The site on the target, a polyketide cyclase/dehydrase, posed a mixed chemical problem: a binder had to cover aliphatic and aromatic side chains while accommodating nearby arginines and glutamates, whose charges are costly to bury without partners.

Target sequence: MEQATSQIPASPDAIRHALLDALSLPEWNEAFLSIDGPARPTVGTPYALRVRPGFTGTLVYTVIEPDRVEMEWDVPGFHETGSWTLGPTGRVTHAFAQTGPLATVLRPAYRGIAAVRLDRLANRLAQLTRAA

Starting antibody Fv: VH: QVQLVQSGAEVKKPGASVKVSCKASGYLYPTDFINWVRQATGQGLEWMGWMLFALGITGYAQKFQGRVTMTRNTSISTAYMELSSLRSEDTAVYYCARAFWPPLGPESPGLDVWGQGTTVTVSS VL: QSVLTQPPSVSAAPGQKVTISCSGSSSKSGGLDVYWYQQLPGTAPKLLIYSNNKRASGIPDRFSGSKSGTSATLGITGLQTGDEADYYCGTESDSPNDAYVFGGGTKLTVL

Computed backbone of the complex, before any changes:
């Protein structure tokens, strides 16, 4: 289990909206090449996912709540369960766990990536604010 | 520093198979992918597929699905590409090339180390 | 399936600047990462540029890359006769089974 917490300078509603914008996840999670499926996520609906360097996989939202979003995704040999917990002032905790033989190979590369993902989310939200 | 050294030229008849080897000298990281790219005379580059060397997981270009098989022998640091049901339009130089999957970033280094190429000639 | 379009040839005199274009389509809003390769006569391709604008190790700064949407450009300044080669762009593919796709190549002649 990897985990990090960051203060993101955006409203909890904006942060939650970015997490629930499934079709835009590749804009800030650079491992994702593309994702396809419904614009509005519901729990259990599978999204078609492509991951660098060309794996085909699936992403599913497993929890959608006002202060918590959970997702799972997999490619051959790799499964990730992950959570995003939202505090009232933009404090975000991201945690994930990975299993499978590909996850074992990649584990050193994923050390510290929870904090990296939080930075990328914050940068995405800053870009969206500047565009508005 | 990784170098990729490929097997020698092959001459084949239509309908046969060819198996090209690609031996890595130096250290391959567990996240290294061996890719295969071919180039017919006077033509451009054509990607054929990749293999994650550590686990043997593969992805094949749609054009070659069903005709290409990529394997490895980790004890001798060697990757193989086998192309079956050869036709004259398979006459090309076949390259192996390494891609390193970036561990933490949005960047992919592309195909940064290439073998010298293996000429395969398919003629009747 | 993505198609990458390059001019078939470009030419310029020694010391001049040349640009080589690469255009295509993508489902990702910022386009996919672009790579540039140099192939000298009789040799394997060599990576010049990755991640749209980053030089590979050992590549001089007179080689540069840029991208805007689905269009990318390789720039070469201070042309030398040794730069005469074929140049290929490549991208990560958005097709389900393909990881990479290459452009048709551009032959650079230094006159």

All structures and binding outcomes were predictions, with no experimental support. Binder residues are marked VH or VL and numbered sequentially along each chain; unmarked residues belong to the target.

## Mutant 1

VH Pro103Arg with VH Gly105Asn gave predicted binding on par with the starting design, which remained the running best. The old residues had grazed Ala109 and Glu30, respectively. The arginine likewise only skimmed Pro108 and Ala109, and the asparagine Ala109 and Val116. VL Asp33 lost its salt bridge to Arg52 without evident net cost.

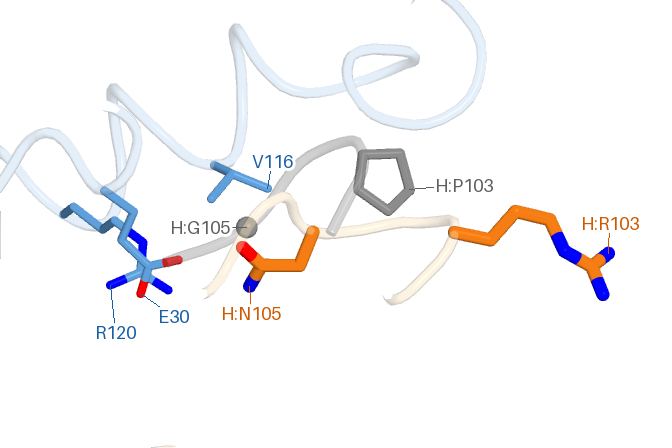
VH Pro103Arg and VH Gly105Asn near Glu30, Val116 and Arg120, with the old binder overlaid on the new pose (old side chains gray, new orange, target blue). Here and below, any dashes link polar atoms that lie close in one sampled model; some don't hold up in repeat predictions, and the text doesn't count them.

## Mutant 2

According to the prediction, VH Trp50Lys with VL Ala99Ile made the binder far worse at holding the target. The tryptophan had rested against Phe55, whereas the alanine made only glancing contacts. No reliable pose emerged, so lost aromatic packing was a plausible but unconfirmed cause.

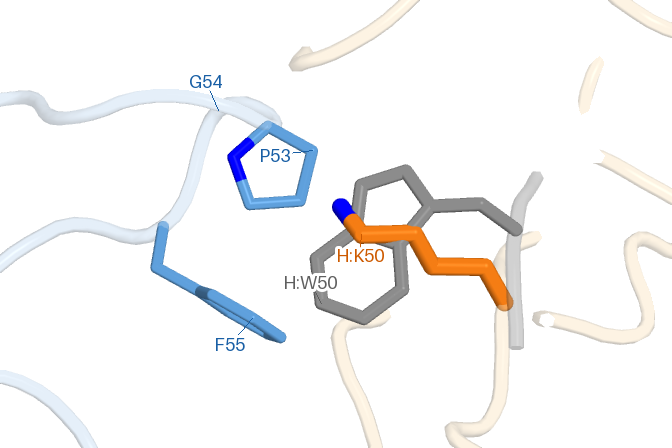
VH Trp50Lys beside Pro53, Gly54 and Phe55.

## Mutant 3

With VH Pro103Ile, predicted affinity was neither gained nor lost. Isoleucine settled against Ala109, which proline had only brushed, and VH Trp50 added contact with Gly54. This extra packing was apparently too modest to matter, and the edit was set aside.

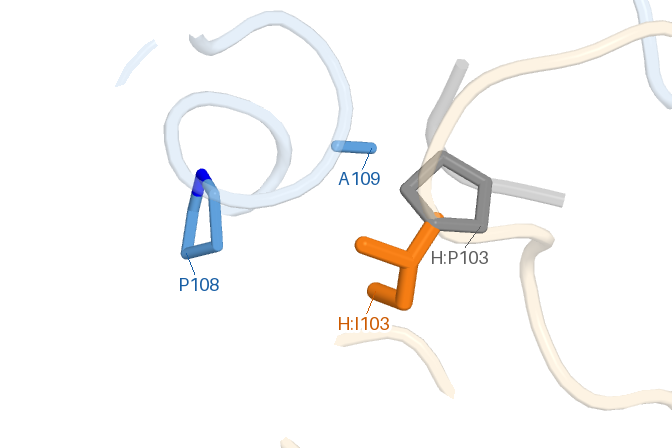
VH Pro103Ile beside Pro108 and Ala109.

## Mutant 4

Carrying VL Asp33Tyr, the Fv was predicted to bind more strongly and became the running best. Aspartate had formed a salt bridge with Arg52; tyrosine instead lay against that arginine and hydrogen-bonded to Glu30. VL Gly31 gained a backbone hydrogen bond with Arg52, while VL Lys28 left Pro26 and the like charge of Arg52. Since VL Glu92 already paired with the arginine, a ring may have served better than a second carboxylate.

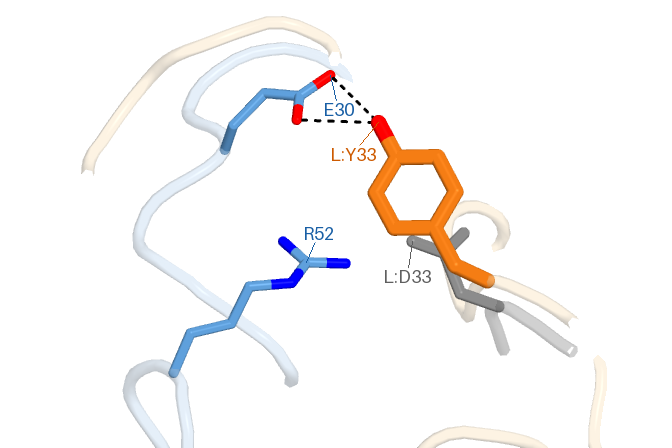
VL Asp33Tyr with Glu30 and Arg52.

## Mutant 5

When VH Pro30Ile and VL Gly30Asn were tried, modelled binding dropped. Isoleucine packed against Val105 and asparagine hydrogen-bonded to Glu27, both previously marginal contacts. VH Thr31 and VH Trp101 also gained interactions, so the contacts did not explain the decline.

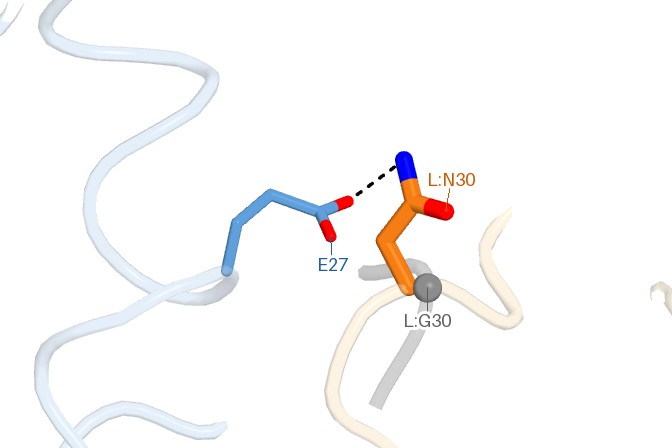
VL Gly30Asn beside Glu27.

## Mutant 6

The mutant combining VH Leu104Ile and VL Ser93Glu had weaker computed binding than the running best. Leucine had contacted Ala31 and Tyr110, whereas isoleucine met Ile113. Glutamate preserved serine's backbone hydrogen bond with Arg50 but added no salt bridge. Either the shifted packing or the added charge could have been responsible.

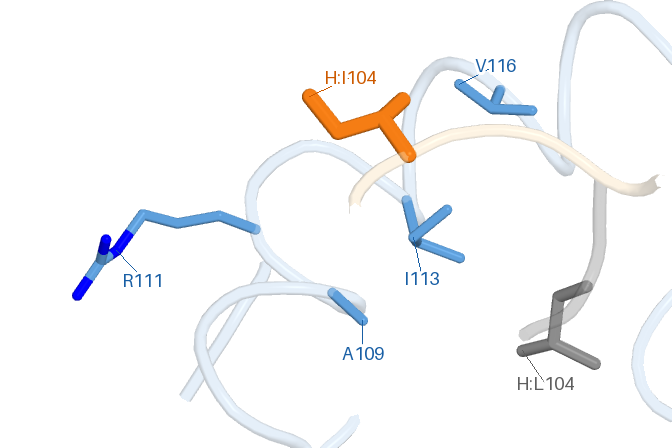
VH Leu104Ile near Ala109, Arg111, Ile113 and Val116, with the old binder overlaid on the new pose.

## Mutant 7

In the prediction, VL Ser95Gln left the binder no better or worse at holding the target, and it was not retained. Both residues hydrogen-bonded with Arg50 through backbone, an interaction that probably depended little on this side chain.

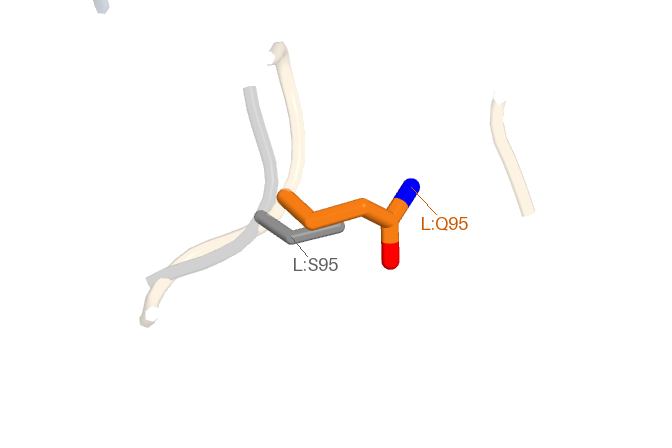
VL Ser95Gln, with no target residue near enough to draw.

## Mutant 8

VL Gly30Arg and VL Asp94Glu brought no clear gain or loss of computed affinity, leaving the running best unchanged. Arginine leaned on Glu27, which glycine had scarcely reached, but formed no salt bridge. Either acid at VL position 94 only grazed Arg50. Complementary charges thus came close without pairing.

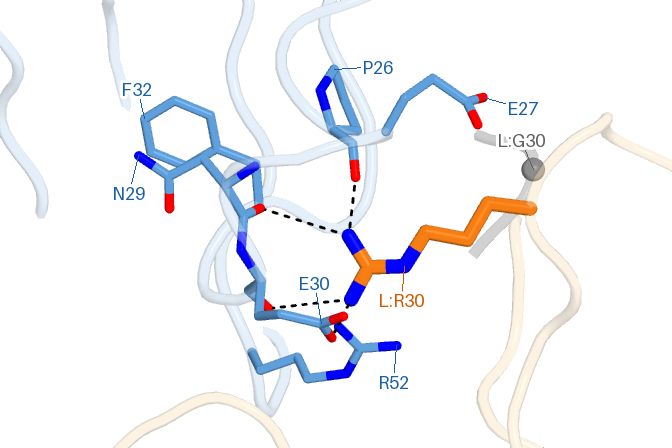
VL Gly30Arg near Pro26, Glu27, Glu30 and Arg52.

## Mutant 9

With VH Trp101Tyr and VH Leu104Lys, the Fv was expected to be a stronger binder and became the running best. Tyrosine kept tryptophan's contacts with Arg52, Pro53 and Leu106, trading Phe55 for packing and a hydrogen bond with Tyr110. Lysine met Ile113 in place of leucine's Ala31 and Tyr110. VH Pro103 also reached Tyr110, and VH Thr31 met Leu106. Fuller engagement of Tyr110 may have helped, although neither edit was tested alone.

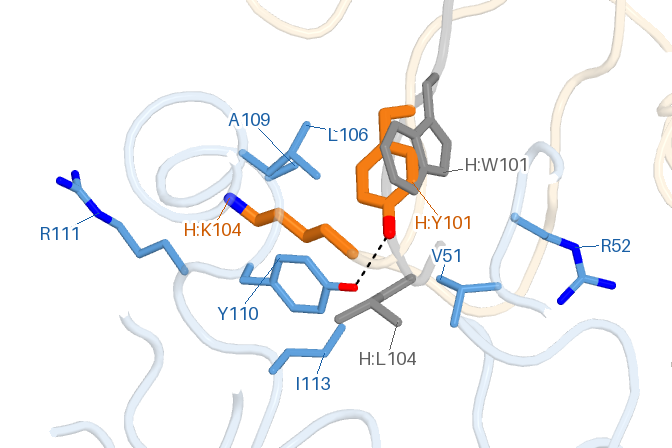
VH Trp101Tyr and VH Leu104Lys among Arg52, Leu106, Tyr110 and Ile113.

## Mutant 10

VH Trp50Thr was tried, and modelled binding fell sharply. The indole had spanned Pro53, Gly54 and Phe55, but threonine reached only Pro53. New packing by VH Leu55 and VH Ile57 did not compensate, and VH Tyr101 and VL Asp94 each lost an interaction. This single edit suggested that the patch needed a broad, flat partner.

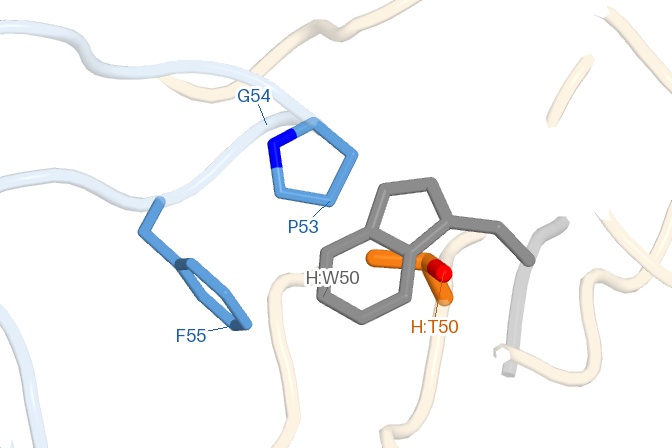
VH Trp50Thr against Pro53, Gly54 and Phe55.

## Mutant 11

For the mutant bearing VH Thr31Asn and VH Pro103Ile, predicted binding exceeded that of the running best, and both edits were carried forward. Asparagine preserved threonine's contact with Leu106. Isoleucine extended proline's packing against Ala109 and Tyr110 to Ala31 and Ile113. That wider nonpolar coverage plausibly helped, but VH Pro103Ile alone had been neutral earlier, so the altered neighbouring residues or the asparagine may have mattered.

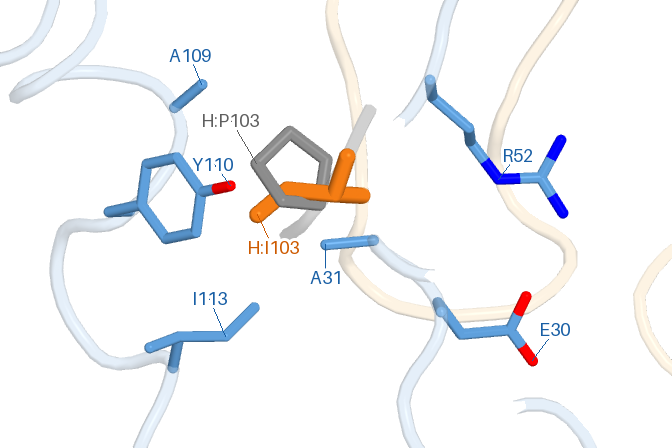
VH Pro103Ile among Ala31, Ala109, Tyr110 and Ile113.

## Mutant 12

VH Leu55Tyr with VH Lys104Tyr was predicted to make the binder much worse at holding the target. Leucine had nestled against Leu102 and Val105, while lysine had contacted Ile113 and hydrogen-bonded to the Arg111 backbone. The bulky rings may have fitted poorly, but the mutant could not be placed with confidence.

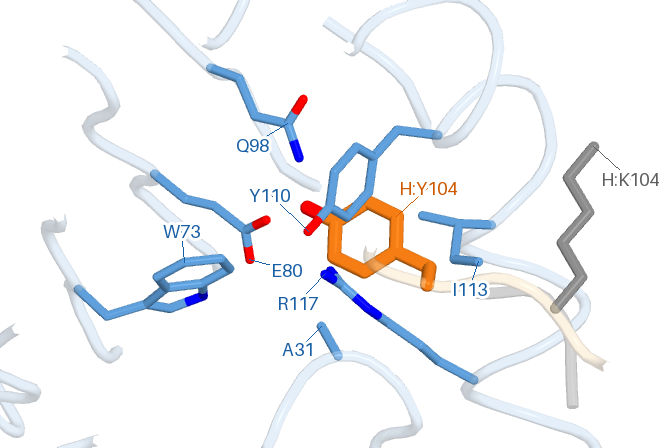
VH Lys104Tyr overlaid on the earlier pose, near Ala31, Tyr110, Ile113 and Arg117.

## Mutant 13

As a result of VH Ile103Leu and VL Ser29Thr, predicted affinity was lost. Leucine retained only Ala109 among isoleucine's partners, and threonine gave up serine's faint contact with Glu27. VH Pro106 reached Arg120, but VL Asp94 lost its backbone hydrogen bond with Arg50. Side-chain branching at VH position 103 may have mattered, though the paired edit left this uncertain.

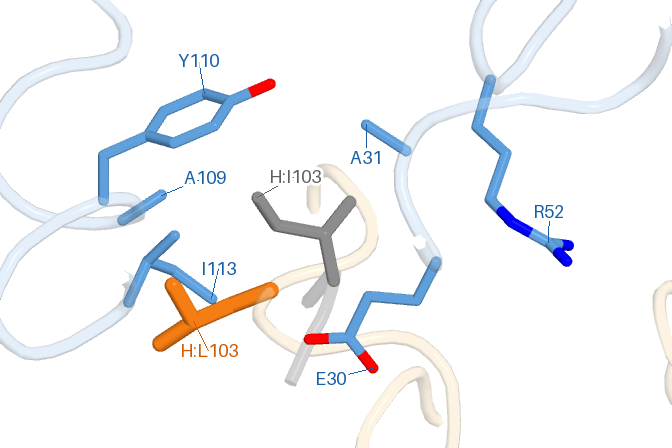
VH Ile103Leu with Ala31, Ala109, Tyr110 and Ile113.

## Mutant 14

Carrying VH Tyr101Ile and VL Leu32Phe, the Fv was expected to bind more weakly than the running best. Isoleucine held only Pro53, forfeiting tyrosine's hydrogen bond to the Arg52 backbone and its packing with Arg52, Leu106, Ala109 and Tyr110. Phenylalanine engaged Leu33 more fully than leucine had, but losing the tyrosine probably outweighed this.

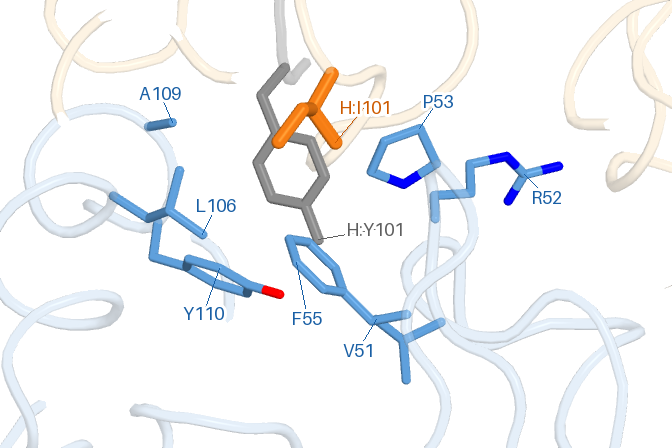
VH Tyr101Ile amid Arg52, Pro53, Leu106, Ala109 and Tyr110.

## Mutant 15

When VH Gly105Gln and VL Glu92Ile were tried, computed binding dropped steeply. Glycine had hardly touched Glu30, whereas glutamate had formed a salt bridge with Arg52. Removing that countercharge was a likely cause, but without a dependable pose, strain from replacing glycine could not be excluded.

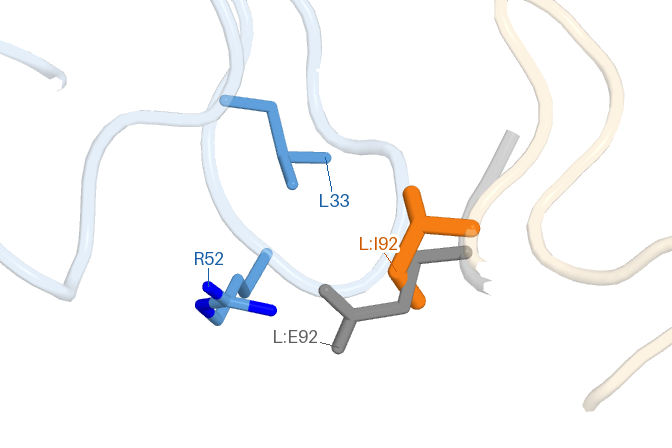
VL Glu92Ile overlaid on the earlier pose, beside Leu33 and Arg52.

## Mutant 16

The mutant with VH Trp50Ser and VL Ser95Glu showed far weaker predicted binding than the running best. Tryptophan had covered Pro53 through Phe55, and VL Ser95 had made a backbone hydrogen bond with Arg50. No trustworthy pose was obtained, but the result matched the other replacements of VH Trp50, pointing to the missing indole.

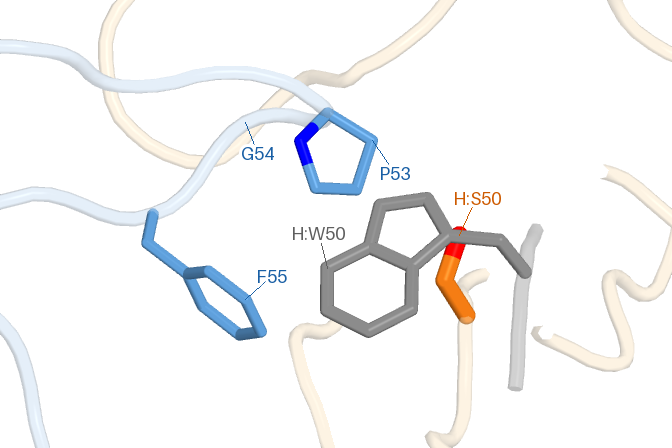
VH Trp50Ser near Pro53, Gly54 and Phe55.

## Overall best design

Mutant 11 was the overall best, combining VL Asp33Tyr with VH Thr31Asn, VH Trp101Tyr, VH Pro103Ile and VH Leu104Lys. Its predicted binding was far better than the starting design's, and its interface was modelled with moderate confidence.

Final sequence: VH: QVQLVQSGAEVKKPGASVKVSCKASGYLYPNDFINWVRQATGQGLEWMGWMLFALGITGYAQKFQGRVTMTRNTSISTAYMELSSLRSEDTAVYYCARAFYPIKGPESPGLDVWGQGTTVTVSS VL: QSVLTQPPSVSAAPGQKVTISCSGSSSKSGGLYVYWYQQLPGTAPKLLIYSNNKRASGIPDRFSGSKSGTSATLGITGLQTGDEADYYCGTESDSPNDAYVFGGGTKLTVL

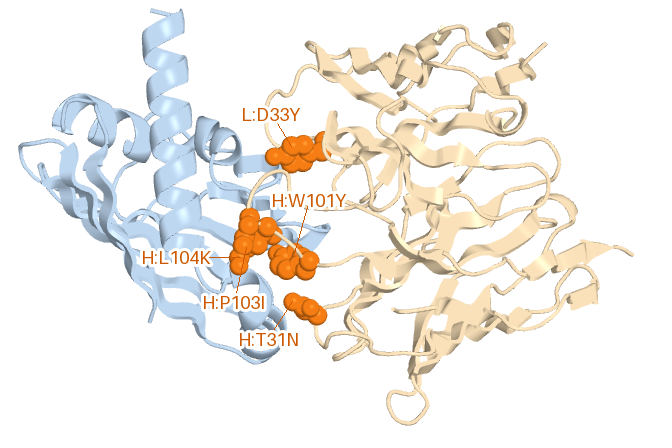
The final complex, with the target pale blue, the binder pale orange and side chains that differ from the start as orange spheres.

The predictions favored an aromatic core: tryptophan at VH 50 across Pro53 to Phe55, and tyrosine at VH 101 spanning Arg52 and Tyr110. Around Arg52, they favored tyrosine at VL 33, hydrogen-bonded to Glu30, alongside a carboxylate at VL 92. The preferred design also placed isoleucine at VH 103 among Ala31, Ala109, Tyr110 and Ile113, leucine at VH 55 against Leu102 and Val105, and lysine at VH 104 near the Arg111 backbone. Backbone hydrogen bonds from VL 94 and VL 95 held Arg50.

Only the preferences at VH 50 and VL 33 rested on single edits; the others were inferred from pairs. Extra contacts near Glu27 brought no predicted benefit. The predictions argued most clearly against replacing VH Trp50, and more tentatively against removing the VH 101 ring or VL 92 charge, changing the branching at VH 103, or placing aromatics at both VH 55 and VH 104.